# Reshaping a nanobody against the BphR helix-turn-helix domain

The surface this nanobody covers is mostly helical, with a nonpolar patch lying beside several charged side chains. It belongs to the GntR-type helix-turn-helix domain of BphR, an uncharacterized transcriptional regulator from Paraburkholderia xenovorans. Every structure and binding outcome here is computed, and none is measured in an assay.

Target sequence: RSLIEATFQRLRADIVEGRLAAGSRLAIEDLKSRYEVSGGTVREALSLLVANNLVQTQAQRGFHVTPM

Starting nanobody: QVQLVESGGGVVQPGRSLRLSCAASGSTSGLFIMGWYRQAPGKQRELVASIVTLTGFTNYADSVKGRFTISRDNSKNTMYLQMNSLKPEDTAVYYCYALAFPEEDEDSDEVYDYWGQGTQVTVSS

Folding the sequences together gives this model.
């Protein structure tokens, strides 16, 4: 499927399986390196995760895995 | 740098429908999520619905699933909330909100939020 969908599924799996801990900070530069994709692709995957409540974001706080 | 303007609120009887609109203007190219929050008197603000601007993926609060539909007109930067089967417990001020990335740095973690002024929805006999 699309690269965005693949990245979303990989990131979702890492969150659900605990490889990315609940409440932890998600930096775009780290996620680009982890999944070997562009910053734009990471942003789109994060947008889907925010819409699904798996990731939270607010101004000045960046992105975090949703706490338990 | 982004202005959000809501419209479409009003007073309606239970079981009726309203459609809210939110027009976004200004530097809108970085918007990645738009949505609706509501706040009833004496209660905390709560998420009602959201939409991912690039893909159209939607999310809803459990209390509105099956009754409310969020949609977006890609050509106008306008978002809508169709509210069917309204109940007295839907009475609240409804706020349009949006989240944006910085337009010129795809690697930035920064996120900006923007809020409308709110529109009153009252559902009563």
């Amino acid at each position: 499927r699309s690269l965005i969908e693949a990245t979303f599924q990989r990131l979702r799996a890492d969150i659900v399986e605990g490889r990315l801990a609940a409440g932890s900070r998600l930096a775009i530069e780290d996620l680009k390196s982890r999944y070997e994709v562009s910053g734009g692709t990471v942003r789109e995957a994060l947008s889907l995760l925010v819409a699904n409540n798996l990731v939270q974001t607010q101004a000045q706080r960046g992105f975090h895995v949703t706490p338990m | 740098q982004v202005q959000l303007v809501e419209s479409g609120g009003g007073v309606v009887q239970p079981g009726r429908s309203l459609r809210l609109s939110c027009a976004a203007s200004g530097s809108t190219s970085g918007l990645f999520i738009m949505g609706w929050y509501r706040q009833a008197p004496g209660k905390q603000r709560e998420l009602v619905a959201s939409i991912v601007t690039l893909t159209g993926f939607t999310n809803y609060a459990d209390s509105v699933k099956g009754r409310f539909t969020i949609s977006r007109d890609n050509s106008k930067n306008t978002m809508y909330l169709q509210m069917n089967s309204l109940k007295p417990e839907d009475t609240a001020v409804y706020y349009c909100y949006a989240l944006a990335f910085p337009e010129e740095d795809e690697d930035s973690d920064e996120v900006y939020d923007y809020w409308g002024q709110g529109t009153q929805v009252t559902v009563s006999s």

Numbering is sequential along each chain, with no antibody scheme. At the start, the binder's CDR1 and CDR2 loops cover the target's Ser47, Leu48, Val50 and Ala51, while its acidic CDR3 reaches the target's Arg25, Lys32 and Arg43. Each candidate makes one or more replacements in the running best and is compared with it.

## 1. D113N

The binder's Asp113, in CDR3, only grazes target Ala59. Which way does D113N shift predicted affinity?

Neither way, so the starting design stays. Asn113 brushes target Thr57, Gln58 and Ala59, and such a peripheral charge seems to matter little.

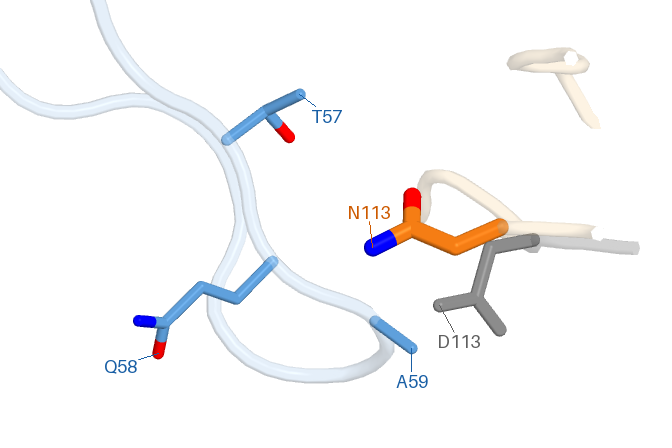
D113N beside target Thr57, Gln58 and Ala59, with the old side chain gray, the new one orange and target residues blue. Dashes in these pictures mark polar contacts in a single prediction; the discussion ignores those that don't recur across predictions.

## 2. D107E and D109H

In CDR3, Asp107 forms a salt bridge with target Lys32, close to the like-charged Glu29. Binder Asp109 pairs with target Arg25 and hydrogen-bonds to the backbone of Ile28. How do D107E and D109H change predicted affinity?

They probably lower it, and no reliable pose emerges. Lengthening one acid and removing the other may upset both charge pairs.

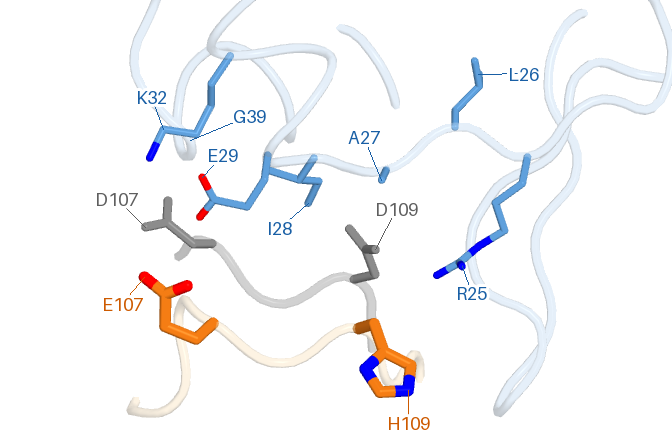
D107E and D109H laid onto the earlier pose, near target Arg25, Ile28, Glu29 and Lys32.

## 3. I33L and E106T

Ile33 in CDR1 rests on target Val50. Glu106 in CDR3 lies against target Gly39 and hydrogen-bonds through its backbone to Arg43. Do I33L and E106T favor binding?

They are predicted to, and this becomes the running best. The pose shifts, putting Leu33 on target Ser47 and Thr106 against target Gly39, Gly40 and Arg43. A compact threonine may suit the exposed backbone at those glycines, though either replacement could be responsible.

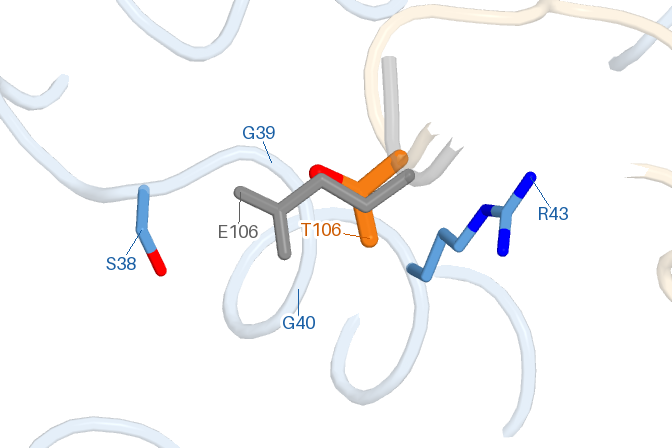
E106T beside target Ser38, Gly39, Gly40 and Arg43.

## 4. Y97W

Tyr97, at the base of CDR3, sits against target Val50. Is Y97W an improvement over the running best?

No, it is a predicted step backward. Trp97 finds no lasting contact, the pose moves, and binder Phe32 and Leu33 lose contacts with the target helix. The larger ring may not fit among its present neighbors.

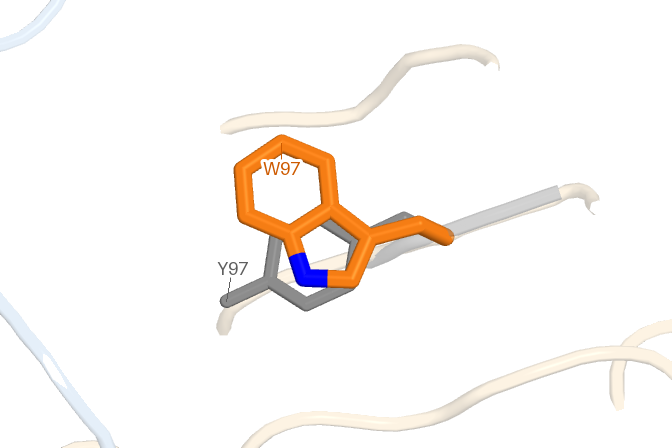
Y97W, with the old binder laid onto the new pose and no target residue drawn.

## 5. N59E and Y112S

Asn59 in CDR2 brushes target Asn52, and Tyr112 in CDR3 leans on target Gln60. In which direction do N59E and Y112S move affinity?

Downward, in the prediction, with no dependable pose. Losing the tyrosine's packing may cost something here, but the contacts offer no firm explanation.

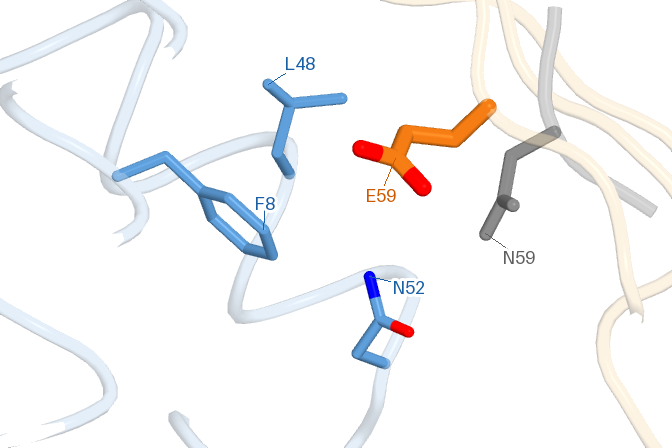
N59E near target Phe8, Leu48 and Asn52.

## 6. E103V, D105E, D107W and Y112F

The backbones of binder Glu103 and Asp105 hydrogen-bond to target Arg43. Binder Asp107 pairs with target Lys32, and binder Tyr112 meets target Gln60. What do E103V, D105E, D107W and Y112F do to affinity?

They are expected to lower it, and the binder's placement becomes uncertain. Tryptophan cannot keep the salt bridge, which is one possible cause among several.

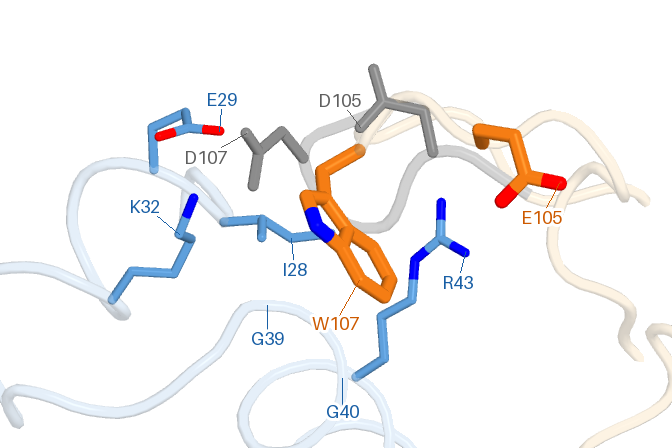
D107W and D105E near target Glu29, Lys32 and Arg43.

## 7. T106L and S108V

The binder's Thr106 nestles against target Gly39, Gly40 and Arg43, while its Ser108 skims target Ile28 and Arg43. Do T106L and S108V help or hinder binding?

They strongly disfavor predicted binding, leaving no trustworthy pose. Both trade a hydroxyl for a larger nonpolar group, probably a poor match for backbone and arginine.

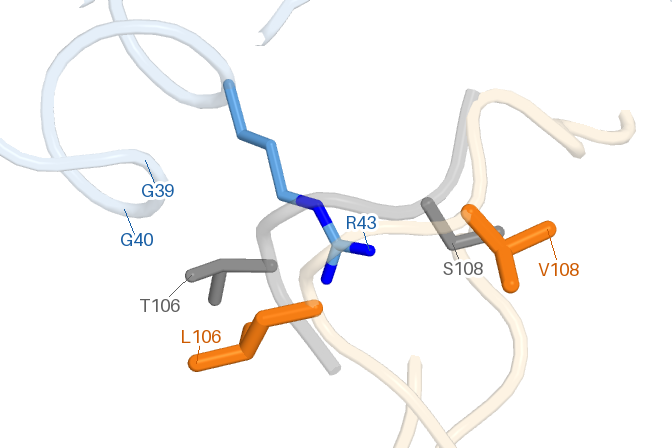
T106L and S108V near target Gly39, Gly40 and Arg43.

## 8. L33N and T106W

Binder Leu33 touches target Ser47, and binder Thr106 covers target Gly39, Gly40 and Arg43. Do L33N and T106W improve on the running best?

No, they are a large step backward in predicted binding, with no settled pose. Asparagine gives up nonpolar packing, and tryptophan may be too bulky against the glycines.

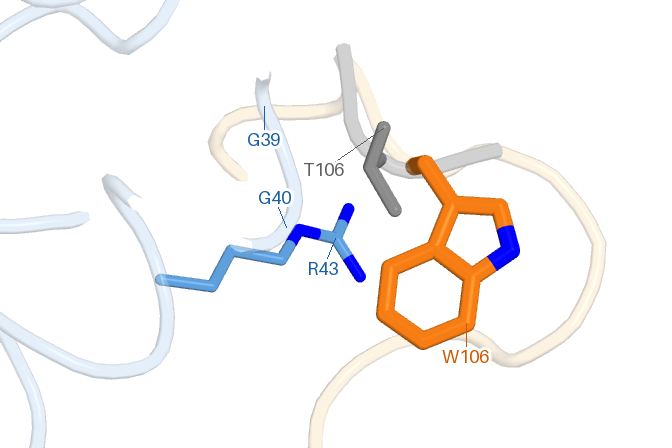
T106W near target Gly39, Gly40 and Arg43.

## 9. F101W and E103S

In CDR3, Phe101 lies against target Arg43 and Phe63, and the backbone of Glu103 bonds to that arginine. Which way do F101W and E103S push affinity?

Predicted affinity is about unchanged, so the running best stays. Trp101 and Ser103 keep those same contacts, although CDR1 packing rearranges. Either aromatic ring seems to serve, and a backbone bond need not depend on the glutamate side chain.

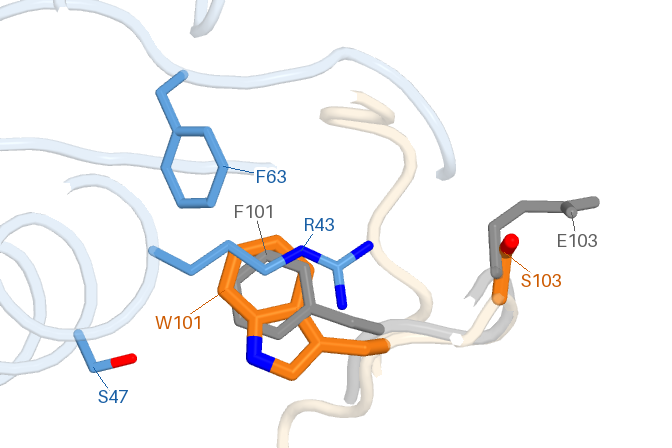
F101W and E103S beside target Arg43, Ser47 and Phe63.

## 10. Y97F, D105E, D107Y and E110L

Binder Tyr97 contacts target Val50, and the backbone of binder Asp105 holds target Arg43. Binder Asp107 pairs with target Lys32, while binder Glu110 grazes target Gln60. How do Y97F, D105E, D107Y and E110L change affinity?

They probably lower it sharply, and no convincing pose is predicted. As in candidate 6, D105E accompanies an aromatic ring at binder position 107, so their effects remain entangled.

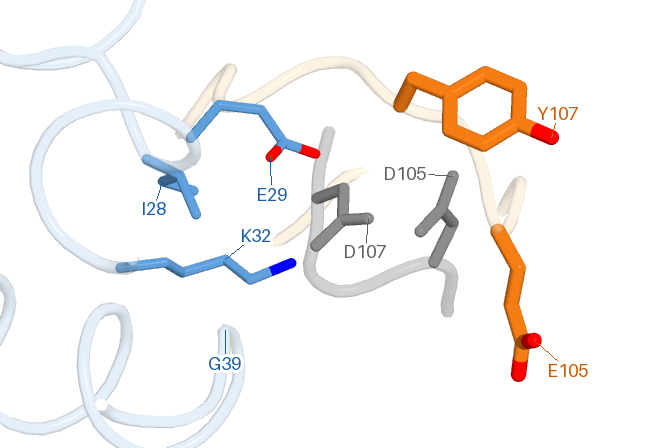
D107Y and D105E laid onto the earlier pose, near target Ile28, Glu29, Lys32 and Gly39.

## 11. F32M

Phe32 in CDR1 presses on target Arg43, Glu44 and Ser47. Does F32M favor or disfavor binding?

It favors predicted binding and becomes the running best. Met32 keeps target Arg43 and Glu44, while binder Val52 gains target Leu48 and binder Leu99 gains target Val50. The slimmer, flexible chain may let its neighbors settle onto the helix.

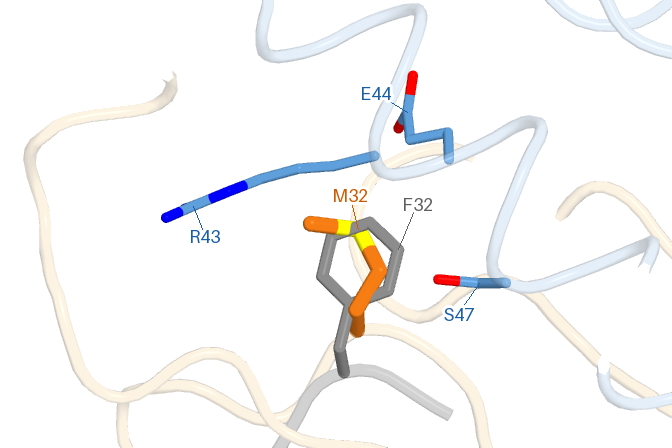
F32M beside target Arg43, Glu44 and Ser47.

## 12. N59E, P102T, Y112S and D113K

The binder's Asn59, Tyr112 and Asp113 now hydrogen-bond to target Asn52, Gln60 and Thr57, respectively. Its Pro102 has no stable contact. Is the candidate with N59E, P102T, Y112S and D113K an improvement?

Yes, a large predicted one, and all four are carried forward. Binder Glu59 lies on target Phe8, and binder Phe57 gains target Ile4 and Phe8. Thr102 and Ser112 make no steady contact, and Lys113 only skims target Val50 and Thr57.

The added nonpolar packing may explain the gain. N59E and Y112S fared worse in candidate 5, so their effect appears to depend on the accompanying replacements or on Met32.

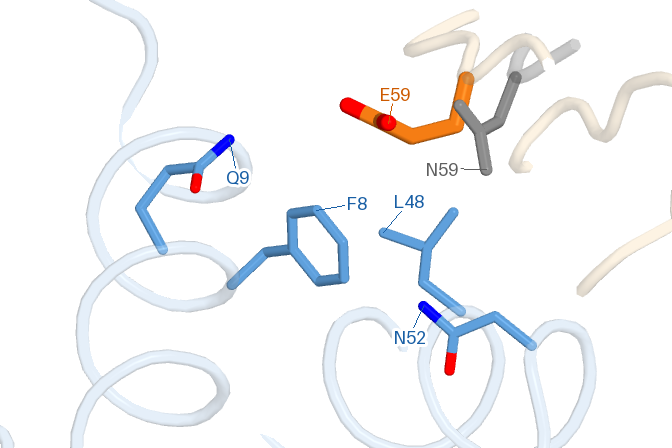
N59E near target Phe8, Gln9, Leu48 and Asn52.

## 13. D109A

Binder Asp109 forms a salt bridge with target Arg25 and rests on Ile28, Gly62 and Phe63. In which direction does D109A shift affinity?

Steeply downward, by prediction. Ala109 loses the bridge and hardly reaches the other residues. Binder Glu103 and Asp105 also lose their backbone bonds to target Arg43, suggesting that the aspartate holds much of CDR3 in place. A new bridge from binder Glu59 to target Arg12 does not compensate.

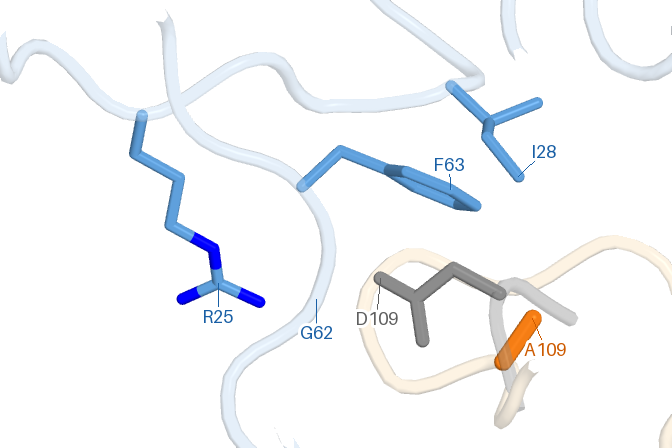
D109A beside target Arg25, Ile28, Gly62 and Phe63.

## 14. F57Y, E104D, T106E and K113R

Phe57 in CDR2 contacts target Ile4, Glu5, Phe8 and Leu48. In CDR3, Thr106 holds target Gly39, Gly40 and Arg43, Glu104 grazes that arginine, and Lys113 brushes target Val50 and Thr57. How do F57Y, E104D, T106E and K113R affect affinity?

They probably lower it greatly. The pose shifts, and Tyr57 leaves the target's first helix to hydrogen-bond with target Asn52. Glu106 still meets the glycines, and Asp104 and Arg113 stay marginal, so the lost packing at binder position 57 is a plausible cause.

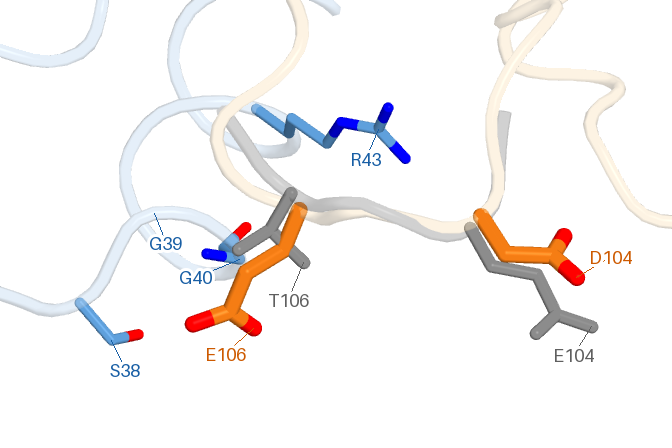
T106E and E104D beside target Ser38, Gly39, Gly40 and Arg43.

## 15. L54H, F57K, E59I and F101Q

Binder Leu54 skims target Glu44. Binder Phe57 covers target Ile4, Glu5, Phe8 and Leu48, with binder Glu59 also on Phe8, while binder Phe101 meets target Arg43 and Phe63. Do L54H, F57K, E59I and F101Q favor binding?

They are predicted to disfavor it heavily, with no reliable pose. Swapping both aromatic rings for polar chains likely removes important packing.

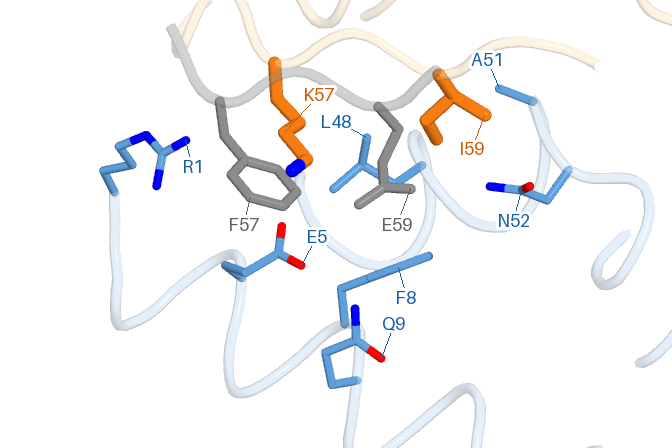
F57K and E59I near target Glu5, Phe8, Leu48 and Asn52.

## 16. E103P and D109F

The backbone of binder Glu103 bonds to target Arg43. Binder Asp109 pairs with target Arg25 and touches Ile28, Gly62 and Phe63. Do E103P and D109F beat the running best?

No, predicted binding falls far behind. Phe109 reaches target Ile28 and Gly62 but forms no salt bridge, and both Pro103 and binder Asp105 lack the bond to target Arg43. The resemblance to D109A suggests that bulk cannot substitute for the aspartate, though proline may also distort the loop.

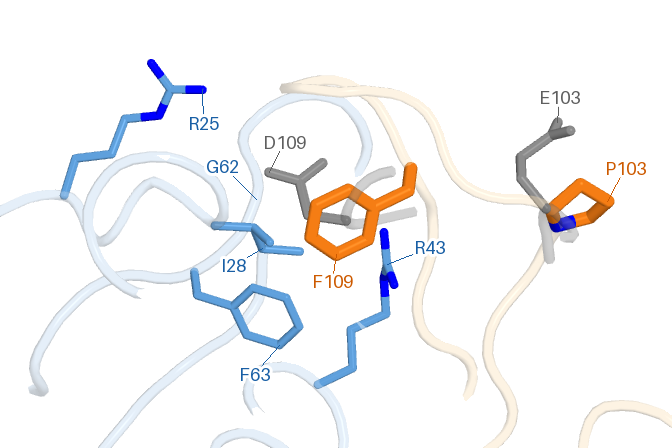
D109F and E103P near target Arg25, Ile28, Arg43, Gly62 and Phe63.

## 17. L54K and Y97W

The binder's Leu54 and Tyr97 only brush target Glu44 and Val50, respectively. Which way do L54K and Y97W move affinity?

Upward, in the prediction, making this the running best. Trp97 settles on target Val50 and Ala51, while Lys54 still only grazes target Glu44. Unlike in candidate 4, the larger ring finds a nonpolar surface, perhaps because of the intervening changes. The lysine's charge may also help near the glutamate.

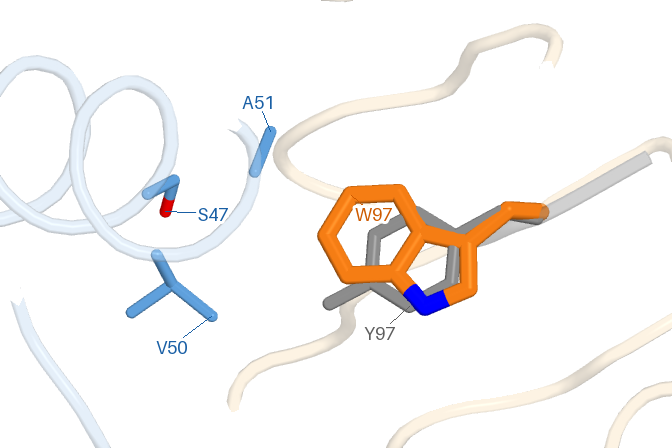
Y97W beside target Ser47, Val50 and Ala51.

## 18. F57Y and L99R

Binder Phe57 sits on target Ile4, Glu5, Phe8 and Leu48, and Leu99 in CDR3 rests on target Val50. How do F57Y and L99R change affinity?

They probably lower it a great deal. Arg99 moves to target Thr57, and Tyr57 again leaves the first helix to bond with target Asn52. As in candidate 14, the pose shifts and binder Met32 loses target Arg43 and Glu44. The repeat points to the added hydroxyl, although F57Y is never tested alone.

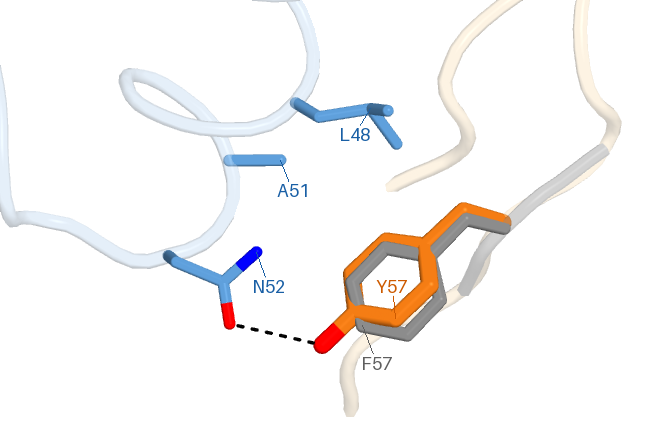
F57Y near target Leu48, Ala51 and Asn52, with the old binder laid onto the new pose.

## What this target wants from a binder

The best design overall is candidate 17, which has a confidently modelled interface and is predicted to bind far better than the start. It carries F32M, I33L, L54K, N59E, Y97W, P102T, E106T, Y112S and D113K.

Final nanobody: QVQLVESGGGVVQPGRSLRLSCAASGSTSGLMLMGWYRQAPGKQRELVASIVTKTGFTEYADSVKGRFTISRDNSKNTMYLQMNSLKPEDTAVYYCWALAFTEEDTDSDEVSKYWGQGTQVTVSS

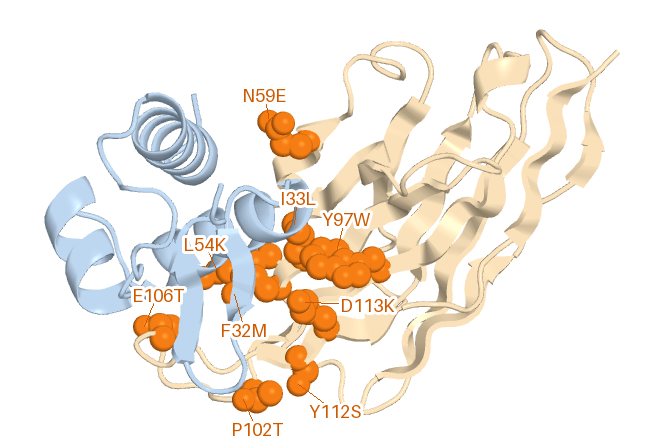
The whole final complex, with the target pale blue, the binder pale orange and side chains that differ from the start as orange spheres.

The predictions favor nonpolar packing across the target's helices. Binder Phe57 covers target Ile4, Phe8 and Leu48, binder Trp97 and Leu99 cover target Val50, and binder Leu33 lies on target Ser47 and Leu48. At binder position 32, flexible methionine is preferred to phenylalanine against target Arg43 and Glu44.

In CDR3, they favor a loop that offers target Arg43 the backbones of binder residues 103, 105, 106 and 108. An aromatic ring at binder position 101 and a compact threonine at 106 suit this arrangement. Binder Asp107 pairs with target Lys32. Binder Asp109 has the clearest support from a lone replacement, although the final model shows it against target Gly62 and Phe63 without the earlier salt bridge.

The predictions argue against removing either aspartate, placing bulky nonpolar groups at binder position 106, or adding polarity at 57, though most of that evidence comes from combined replacements. They also show that context matters, since N59E, Y112S and Y97W each appear in a losing candidate before joining the best design.